The surface this binder covers on its target, an HTH domain-containing protein, is largely helical, with leucines, a valine, an isoleucine and a phenylalanine set among charged side chains. The binder is an 81-residue minibinder with a proline-rich leading loop and two helices. All structures and outcomes here come from computation, not experiment.

Target: MTPSERREAILKVLCQRRQDKIDNLAFEFGVSVRTIKNDIEELSLAYPIETVRGRYGGGVKVADGYYVGRNYLKPKQQELLKKLQSTLQGDDLEVMNSILRDFAL

Starting binder: SPPPPPDPDETPPEYLARLRAHNRIYIRILLRGIRIITRLASQEVAALRGSGRLAEAAETRRLAIEIVELLLKEAEDLAAQ

Folding the sequences together gives this model.
Amino acid sequence: MTPSERREAILKVLCQRRQDKIDNLAFEFGVSVRTIKNDIEELSLAYPIETVRGRYGGGVKVADGYYVGRNYLKPKQQELLKKLQSTLQGDDLEVMNSILRDFAL
Amino acid sequence: SPPPPPDPDETPPEYLARLRAHNRIYIRILLRGIRIITRLASQEVAALRGSGRLAEAAETRRLAIEIVELLLKEAEDLAAQ
């Protein structure tokens, strides 16, 4: 994995998880903590990524409402799902609600 | 939905294992959603065709395929993590 590919993967992961610890990212990607810190610094030049300090030590998060590296439903696609779900109940409805919640902006 | 954050006593290997277990469960939810969407969209397309509403049937089929492709891509990305 090239440094550029790793940084793209880190951004995608952070956008999905919203935050993570730097040592967790170092473990996951198989690189040093220093390497992850350099990657975060480089990403923060172009993306709204913030260092989080507090009771859990060194962490990083993505600004609320910022999403990249994930495709989202277009308006007509959302409209179709809402129409189709009107016939659902129980567990199937919960599955569809979860999808609409996760993929609609 | 995002996994819960790391617990205070959780090591990186423990967190990664829990994250991957969460992703496996979420992949199953996505796959179930795909089966539901495919079934309901197929029923809607058939109903529209039976009523002579052929343009609407074609649009519904196209949108359903696009949605399924989006969900499959997400499941593939999670499985690669």

Every substitution is in the binder, and each round is made from, and compared with, the best design so far.

Round 1. What comes of Asp7→Lys in the leading loop with Gly33→Ala in helix 1?

Result: The pair is computed to be neutral and is not kept. Alanine's methyl group rests on target Ile99, which glycine only grazed, while Lys7 merely brushes target Lys21.

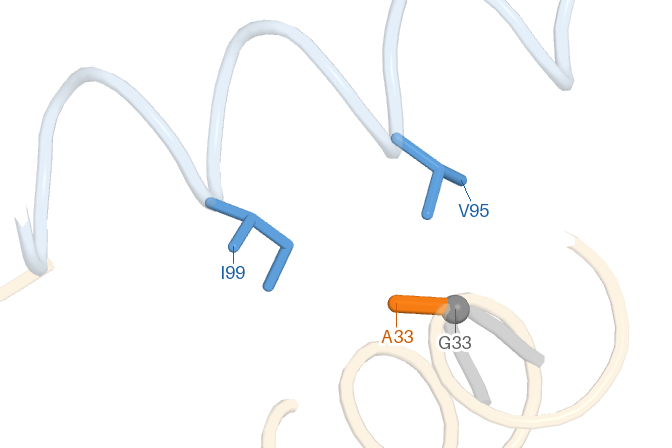
Gly33→Ala beside target Val95 and Ile99, with the old side chain gray, the new one orange and target residues blue. These views use one predicted model apiece and draw its polar contacts as dashes; the text follows the consensus of the predictions, so the two can differ.

Round 2. How do Leu40→Ile in helix 1 and Leu63→Tyr in helix 2 fare?

Result: The computed effect is negligible, so neither stays. Ile40 covers target Leu84 and Leu88 as leucine did, and Tyr63 still lies against target Lys76. Both positions seem to tolerate a different hydrophobic shape.

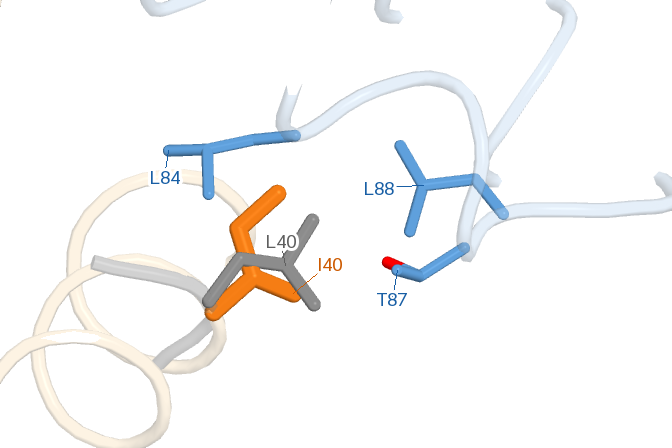
Leu40→Ile with target Leu84, Thr87 and Leu88.

Round 3. What about Glu44→Tyr in helix 1 with Ile67→Val in helix 2?

Result: This is computed to be neutral and is set aside. Tyr44 trades a salt bridge to target Lys83 for a hydrogen bond and packing. Valine, though smaller, retains isoleucine's contacts with target Leu73, Gln77 and Leu81.

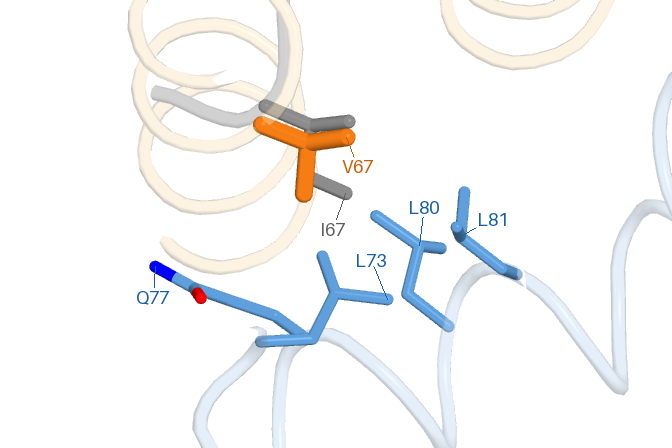
Ile67→Val with target Leu73, Gln77, Leu80 and Leu81.

Round 4. What follows from Pro2→Val in the loop, plus Pro13→Ala and Ala41→Lys in helix 1?

Result: Little changes in the prediction, and none is kept. Ala13 meets target Phe27 as proline did. Positions 2 and 41 had only glancing contacts to lose.

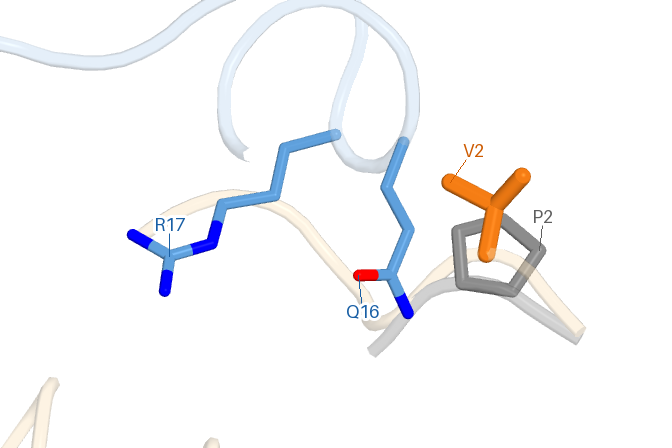
Pro2→Val near target Gln16 and Arg17.

Round 5. What happens with Ile25→Arg in helix 1 and Leu70→Ile in helix 2?

Result: The two are computed to be neutral and are dropped. Position 25 has no lasting target contact either way. Ile70 holds target Asn71 and Phe103 but releases Tyr72 and Leu73, while binder Lys73 gains a hydrogen bond to the backbone of target Gly69.

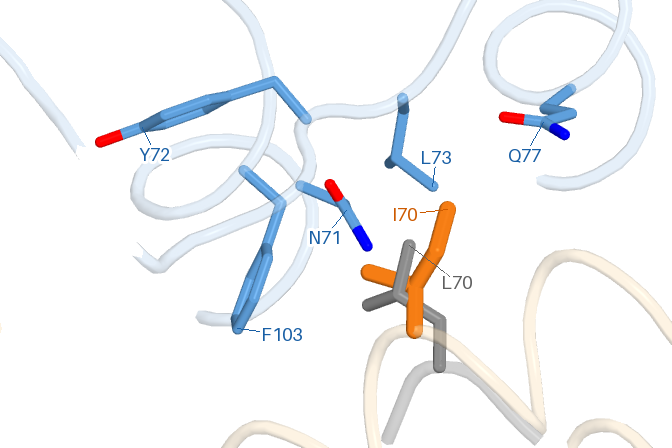
Leu70→Ile with target Asn71, Tyr72, Leu73 and Phe103.

Round 6. What is the effect of Ile29→Val in helix 1 with Glu74→Asp in helix 2?

Result: The design is computed to be about level, so it is not adopted. Val29 remains at the fringe of target Val95. Asp74 stays on target Phe103 and adds a salt bridge to target Arg70, with no evident net benefit.

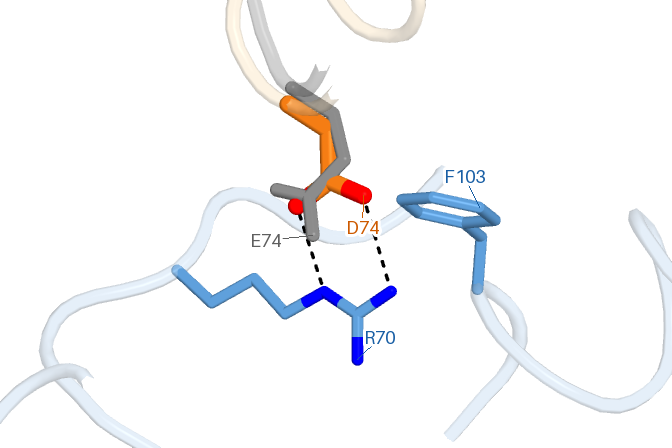
Glu74→Asp with target Arg70 and Phe103.

Round 7. How does the binder take Pro6→His in the loop and Glu44→Ala in helix 1?

Result: Again the computed effect is neutral, and neither is retained. His6 takes over proline's contact with target Lys21. Ala44 gives up the salt bridge to target Lys83, suggesting that this ion pair is dispensable.

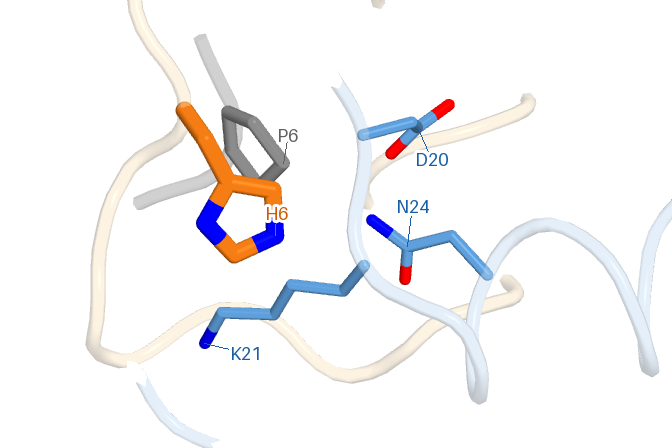
Pro6→His with target Asp20, Lys21 and Asn24.

Round 8. What do Arg32→Ile and Gly33→Val in helix 1 do alongside Glu74→Tyr?

Result: They are computed to make no real difference and are left behind. Ile32 forfeits the salt bridge to target Asp92. Val33 reaches target Val95, Met96 and Ile99, and Tyr74 adds packing on target Arg70, so gains and losses may cancel.

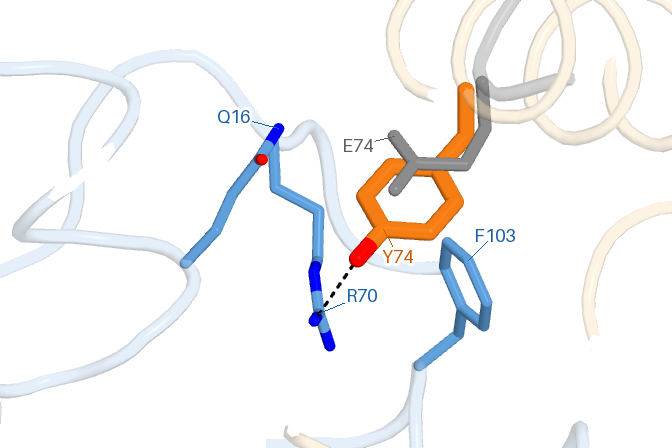
Glu74→Tyr with target Gln16, Arg70 and Phe103.

Round 9. What comes of Leu30→Val in helix 1 with Ile67→His?

Result: The pair is computed to be strongly unfavorable and is discarded. Val30 no longer reaches target Phe103. His67 loses target Gln77 and puts a polar ring against target Leu73 and Leu81. Either could weaken the hydrophobic center of the interface.

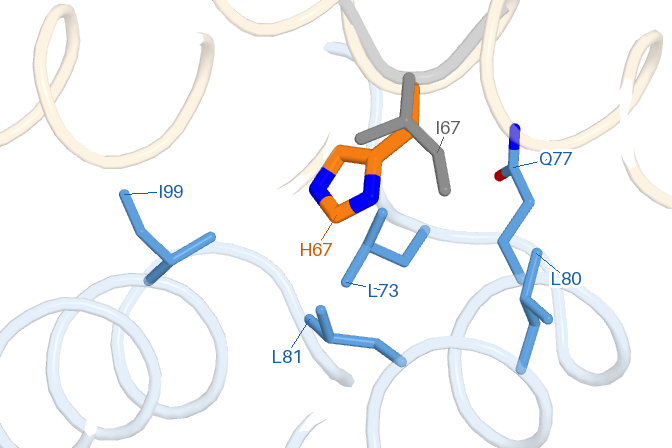
Ile67→His with target Leu73, Gln77, Leu81 and Ile99.

Round 10. What happens when Asp7→Lys and Gly33→Ala are joined by Leu19→Ala in helix 1?

Result: This is computed to be favorable, and all three carry forward. Ala33 again sits on target Ile99, while Ala19 largely withdraws from target Arg17. Lys7 makes a backbone hydrogen bond to target Lys21, and binder Pro2 and Pro5 meet target Arg18 and Gln19. Only Leu19→Ala distinguishes this from round 1, so in this combination the smaller side chain may let the loop settle differently.

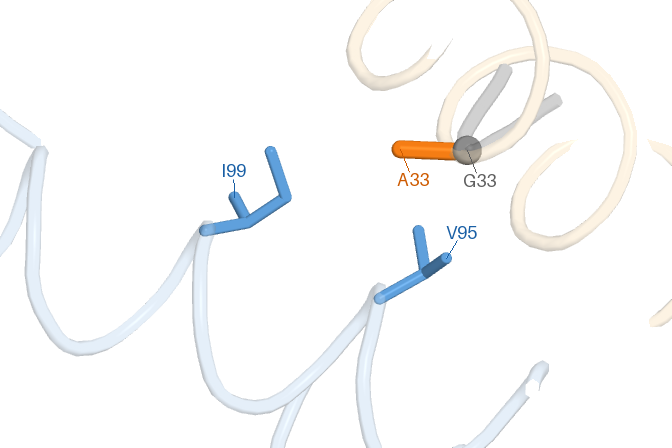
Gly33→Ala with target Val95 and Ile99.

Round 11. How do Arg32→Ser, Ile36→Leu and Leu70→Ile fare?

Result: The trio is computed to be neutral and is not kept. Ser32 cannot form the salt bridge to target Asp92, another sign that it is optional. In helix 1, Leu36 loses target Val95 but still covers Leu88, Asp92 and Met96. Ile70 behaves as in round 5.

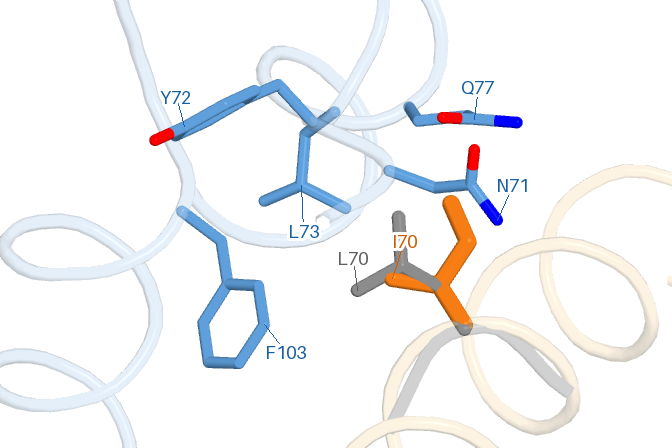
Leu70→Ile with target Asn71, Tyr72, Leu73 and Phe103.

Round 12. What about Pro5→Ser in the loop, Ile37→Tyr in helix 1 and Leu78→His in helix 2?

Result: These are computed to be unfavorable and are dropped. Ser5 and Tyr37 add hydrogen bonds to target Gln19 and Gln85, and His78 stays on target Gln16. The contacts do not explain the decline, though tyrosine may be bulky for the space by target Leu81 and Met96.

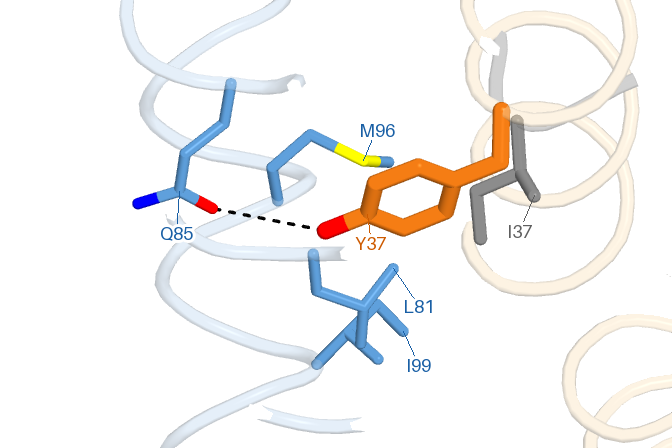
Ile37→Tyr with target Leu81, Gln85, Met96 and Ile99.

Round 13. What follows from Thr11→Pro in the loop with Leu70→Ile?

Result: The pair is computed to be favorable and becomes the best design so far. Pro11 loses threonine's faint touch on target Asn24, and Ile70 again keeps target Asn71 and Phe103. No added contact accounts for the gain. Proline may stiffen the loop, but neither substitution was tested alone.

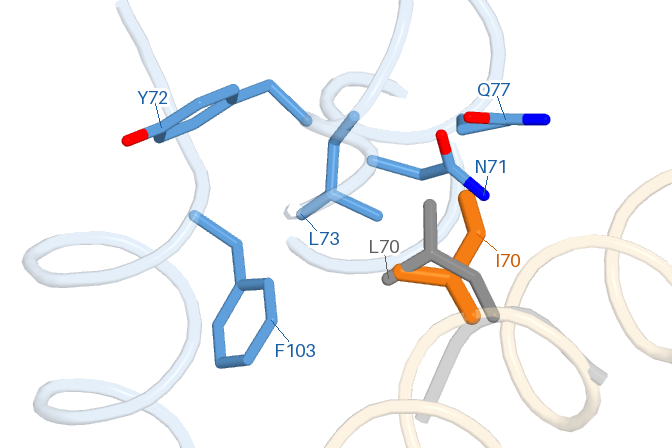
Leu70→Ile, with the old binder laid onto the new pose, near target Asn71, Tyr72, Leu73 and Phe103.

Round 14. What is the effect of Lys7→Asn with Ala41→Met?

Result: It is computed to be neutral, and neither stays. The pose shifts, but position 7 has no stable contact before or after, and Met41 only skims target Leu84, as alanine did.

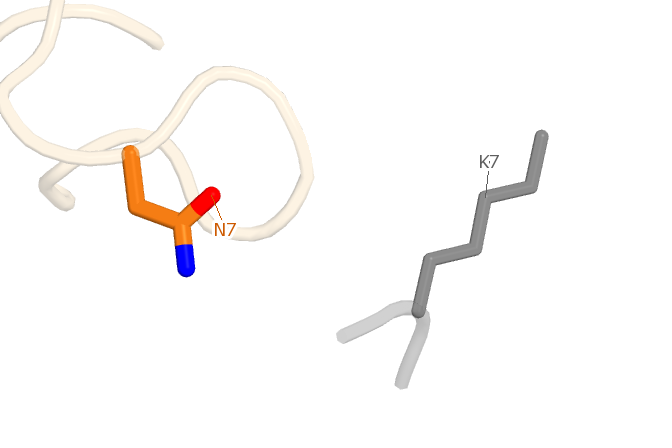
Lys7→Asn, with the old binder laid onto the new pose and no target residue close enough to draw.

Round 15. What do Arg32→Tyr, Ile67→Thr and, at the binder's tip, Gln81→Ile do?

Result: Together they are computed to be strongly unfavorable and are discarded. Tyr32 replaces the salt bridge to target Asp92 with a hydrogen bond, and Ile81 newly meets target Val13 and Gln16. Thr67 loses target Gln77 and brings a hydroxyl near target Leu73 and Leu81. Since similarly sized valine was tolerated and histidine also accompanied a large drop, polarity at 67 is the likely cause.

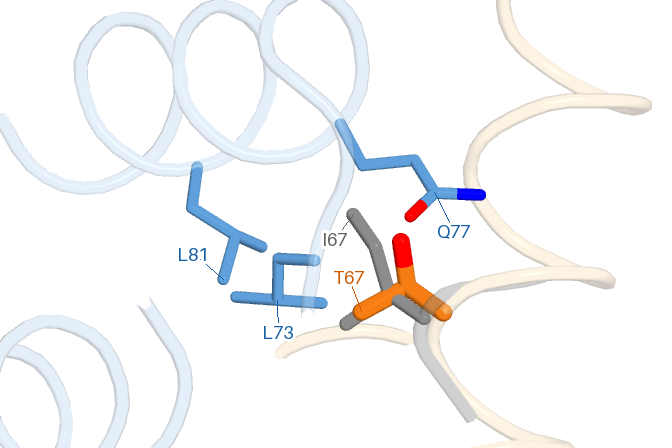
Ile67→Thr, with the old binder laid onto the new pose, near target Leu73, Gln77 and Leu81.

Round 16. How does the binder take Ile29→Gln with Ile36→Met?

Result: The change is computed to be unfavorable and is not kept. Gln29 still grazes target Val95, and Met36 touches the same residues as isoleucine. Contacts leave the loss unexplained, though both side chains are more flexible and may cost more to hold in place.

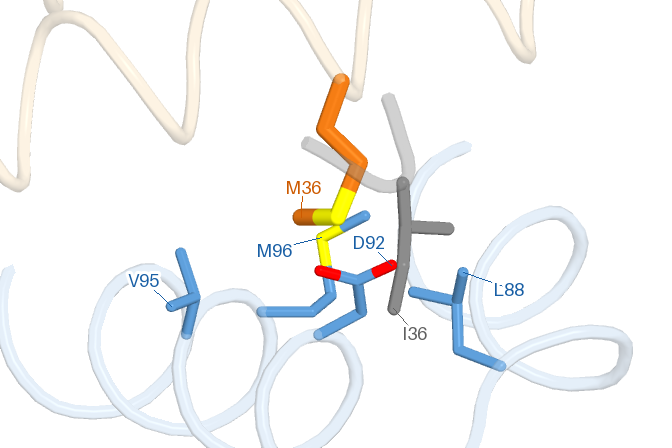
Ile36→Met with target Leu88, Asp92, Val95 and Met96.

Round 17. What comes of Ile29→Tyr, Ile37→Val and Gln81→Trp?

Result: This set is computed to be unfavorable and is set aside. Tyr29 gains hydrogen bonds to target Ser98 and the Glu94 backbone, and Trp81 lies on target Val13 and Gln16. Val37 keeps target Met96 but falls short of target Leu81, a loss that may outweigh these peripheral gains.

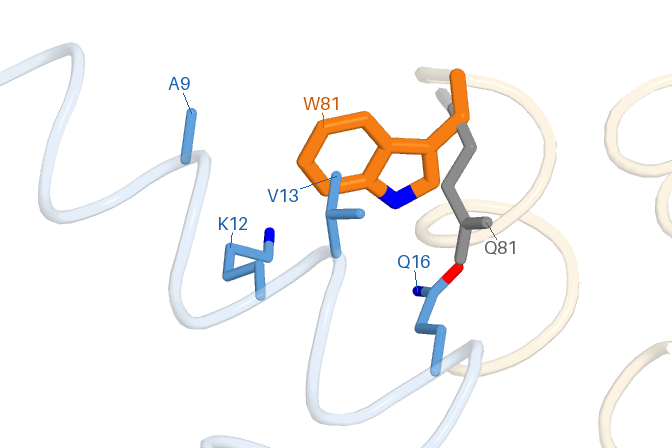
Gln81→Trp, with the old binder laid onto the new pose, near target Ala9, Lys12, Val13 and Gln16.

Round 18. What happens with Ile29→Ala and Ile36→Lys?

Result: The pair is computed to be strongly unfavorable and is discarded. Ala29 still brushes target Val95. Lys36 forms a salt bridge with target Asp92 but abandons Leu88, Val95 and Met96, and binder Leu30 and Ala33 lose their packing too. An ion pair seems a poor exchange for that hydrophobic cover.

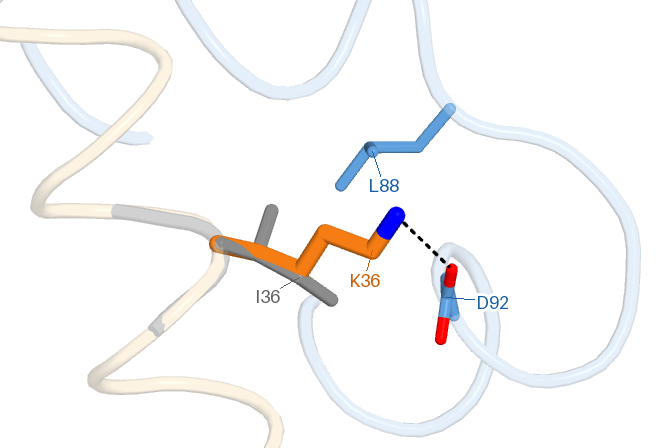
Ile36→Lys, with the old binder laid onto the new pose, near target Leu88 and Asp92.

The best design overall comes from round 13 and carries Asp7→Lys, Thr11→Pro, Leu19→Ala, Gly33→Ala and Leu70→Ile. It is computed to be far more favorable than the start, with a confidently predicted interface.

Final binder: SPPPPPKPDEPPPEYLARARAHNRIYIRILLRAIRIITRLASQEVAALRGSGRLAEAAETRRLAIEIVEILLKEAEDLAAQ

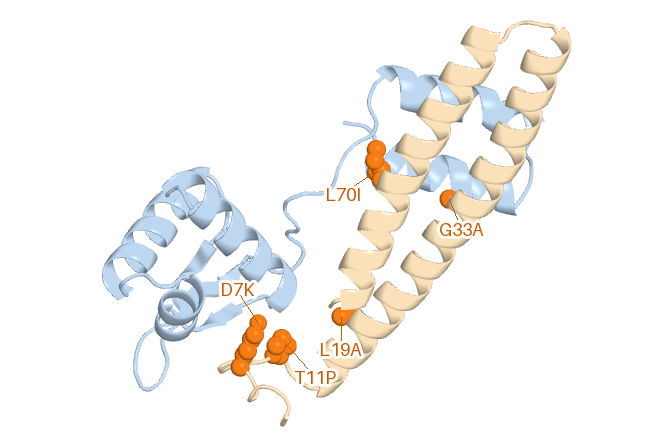
The final complex, with the target pale blue, the binder pale orange and side chains that differ from the start as orange spheres.

What does this target want from a binder? The predictions favor an unbroken hydrophobic face. In helix 1, that means Leu30 on target Phe103, a small nonpolar residue at 33 on target Ile99, isoleucine or leucine at 36 and 40 around target Leu88, and Ile37 on target Leu81 and Met96. Helix 2 contributes isoleucine or valine at 67 on target Leu73 and Leu81, and Ile70 and Leu71 on target Phe103. Away from this face, Ala19 and Pro11 each belong to a favorable combination.

The salt bridges from binder positions 32 and 44 appear replaceable, and extra hydrogen bonds are no guarantee of improvement. Although the substitutions came in groups, the predictions argue against polar residues at 67, charge at 36, shortening Leu30, resizing Ile37, and straying from isoleucine or valine at 29.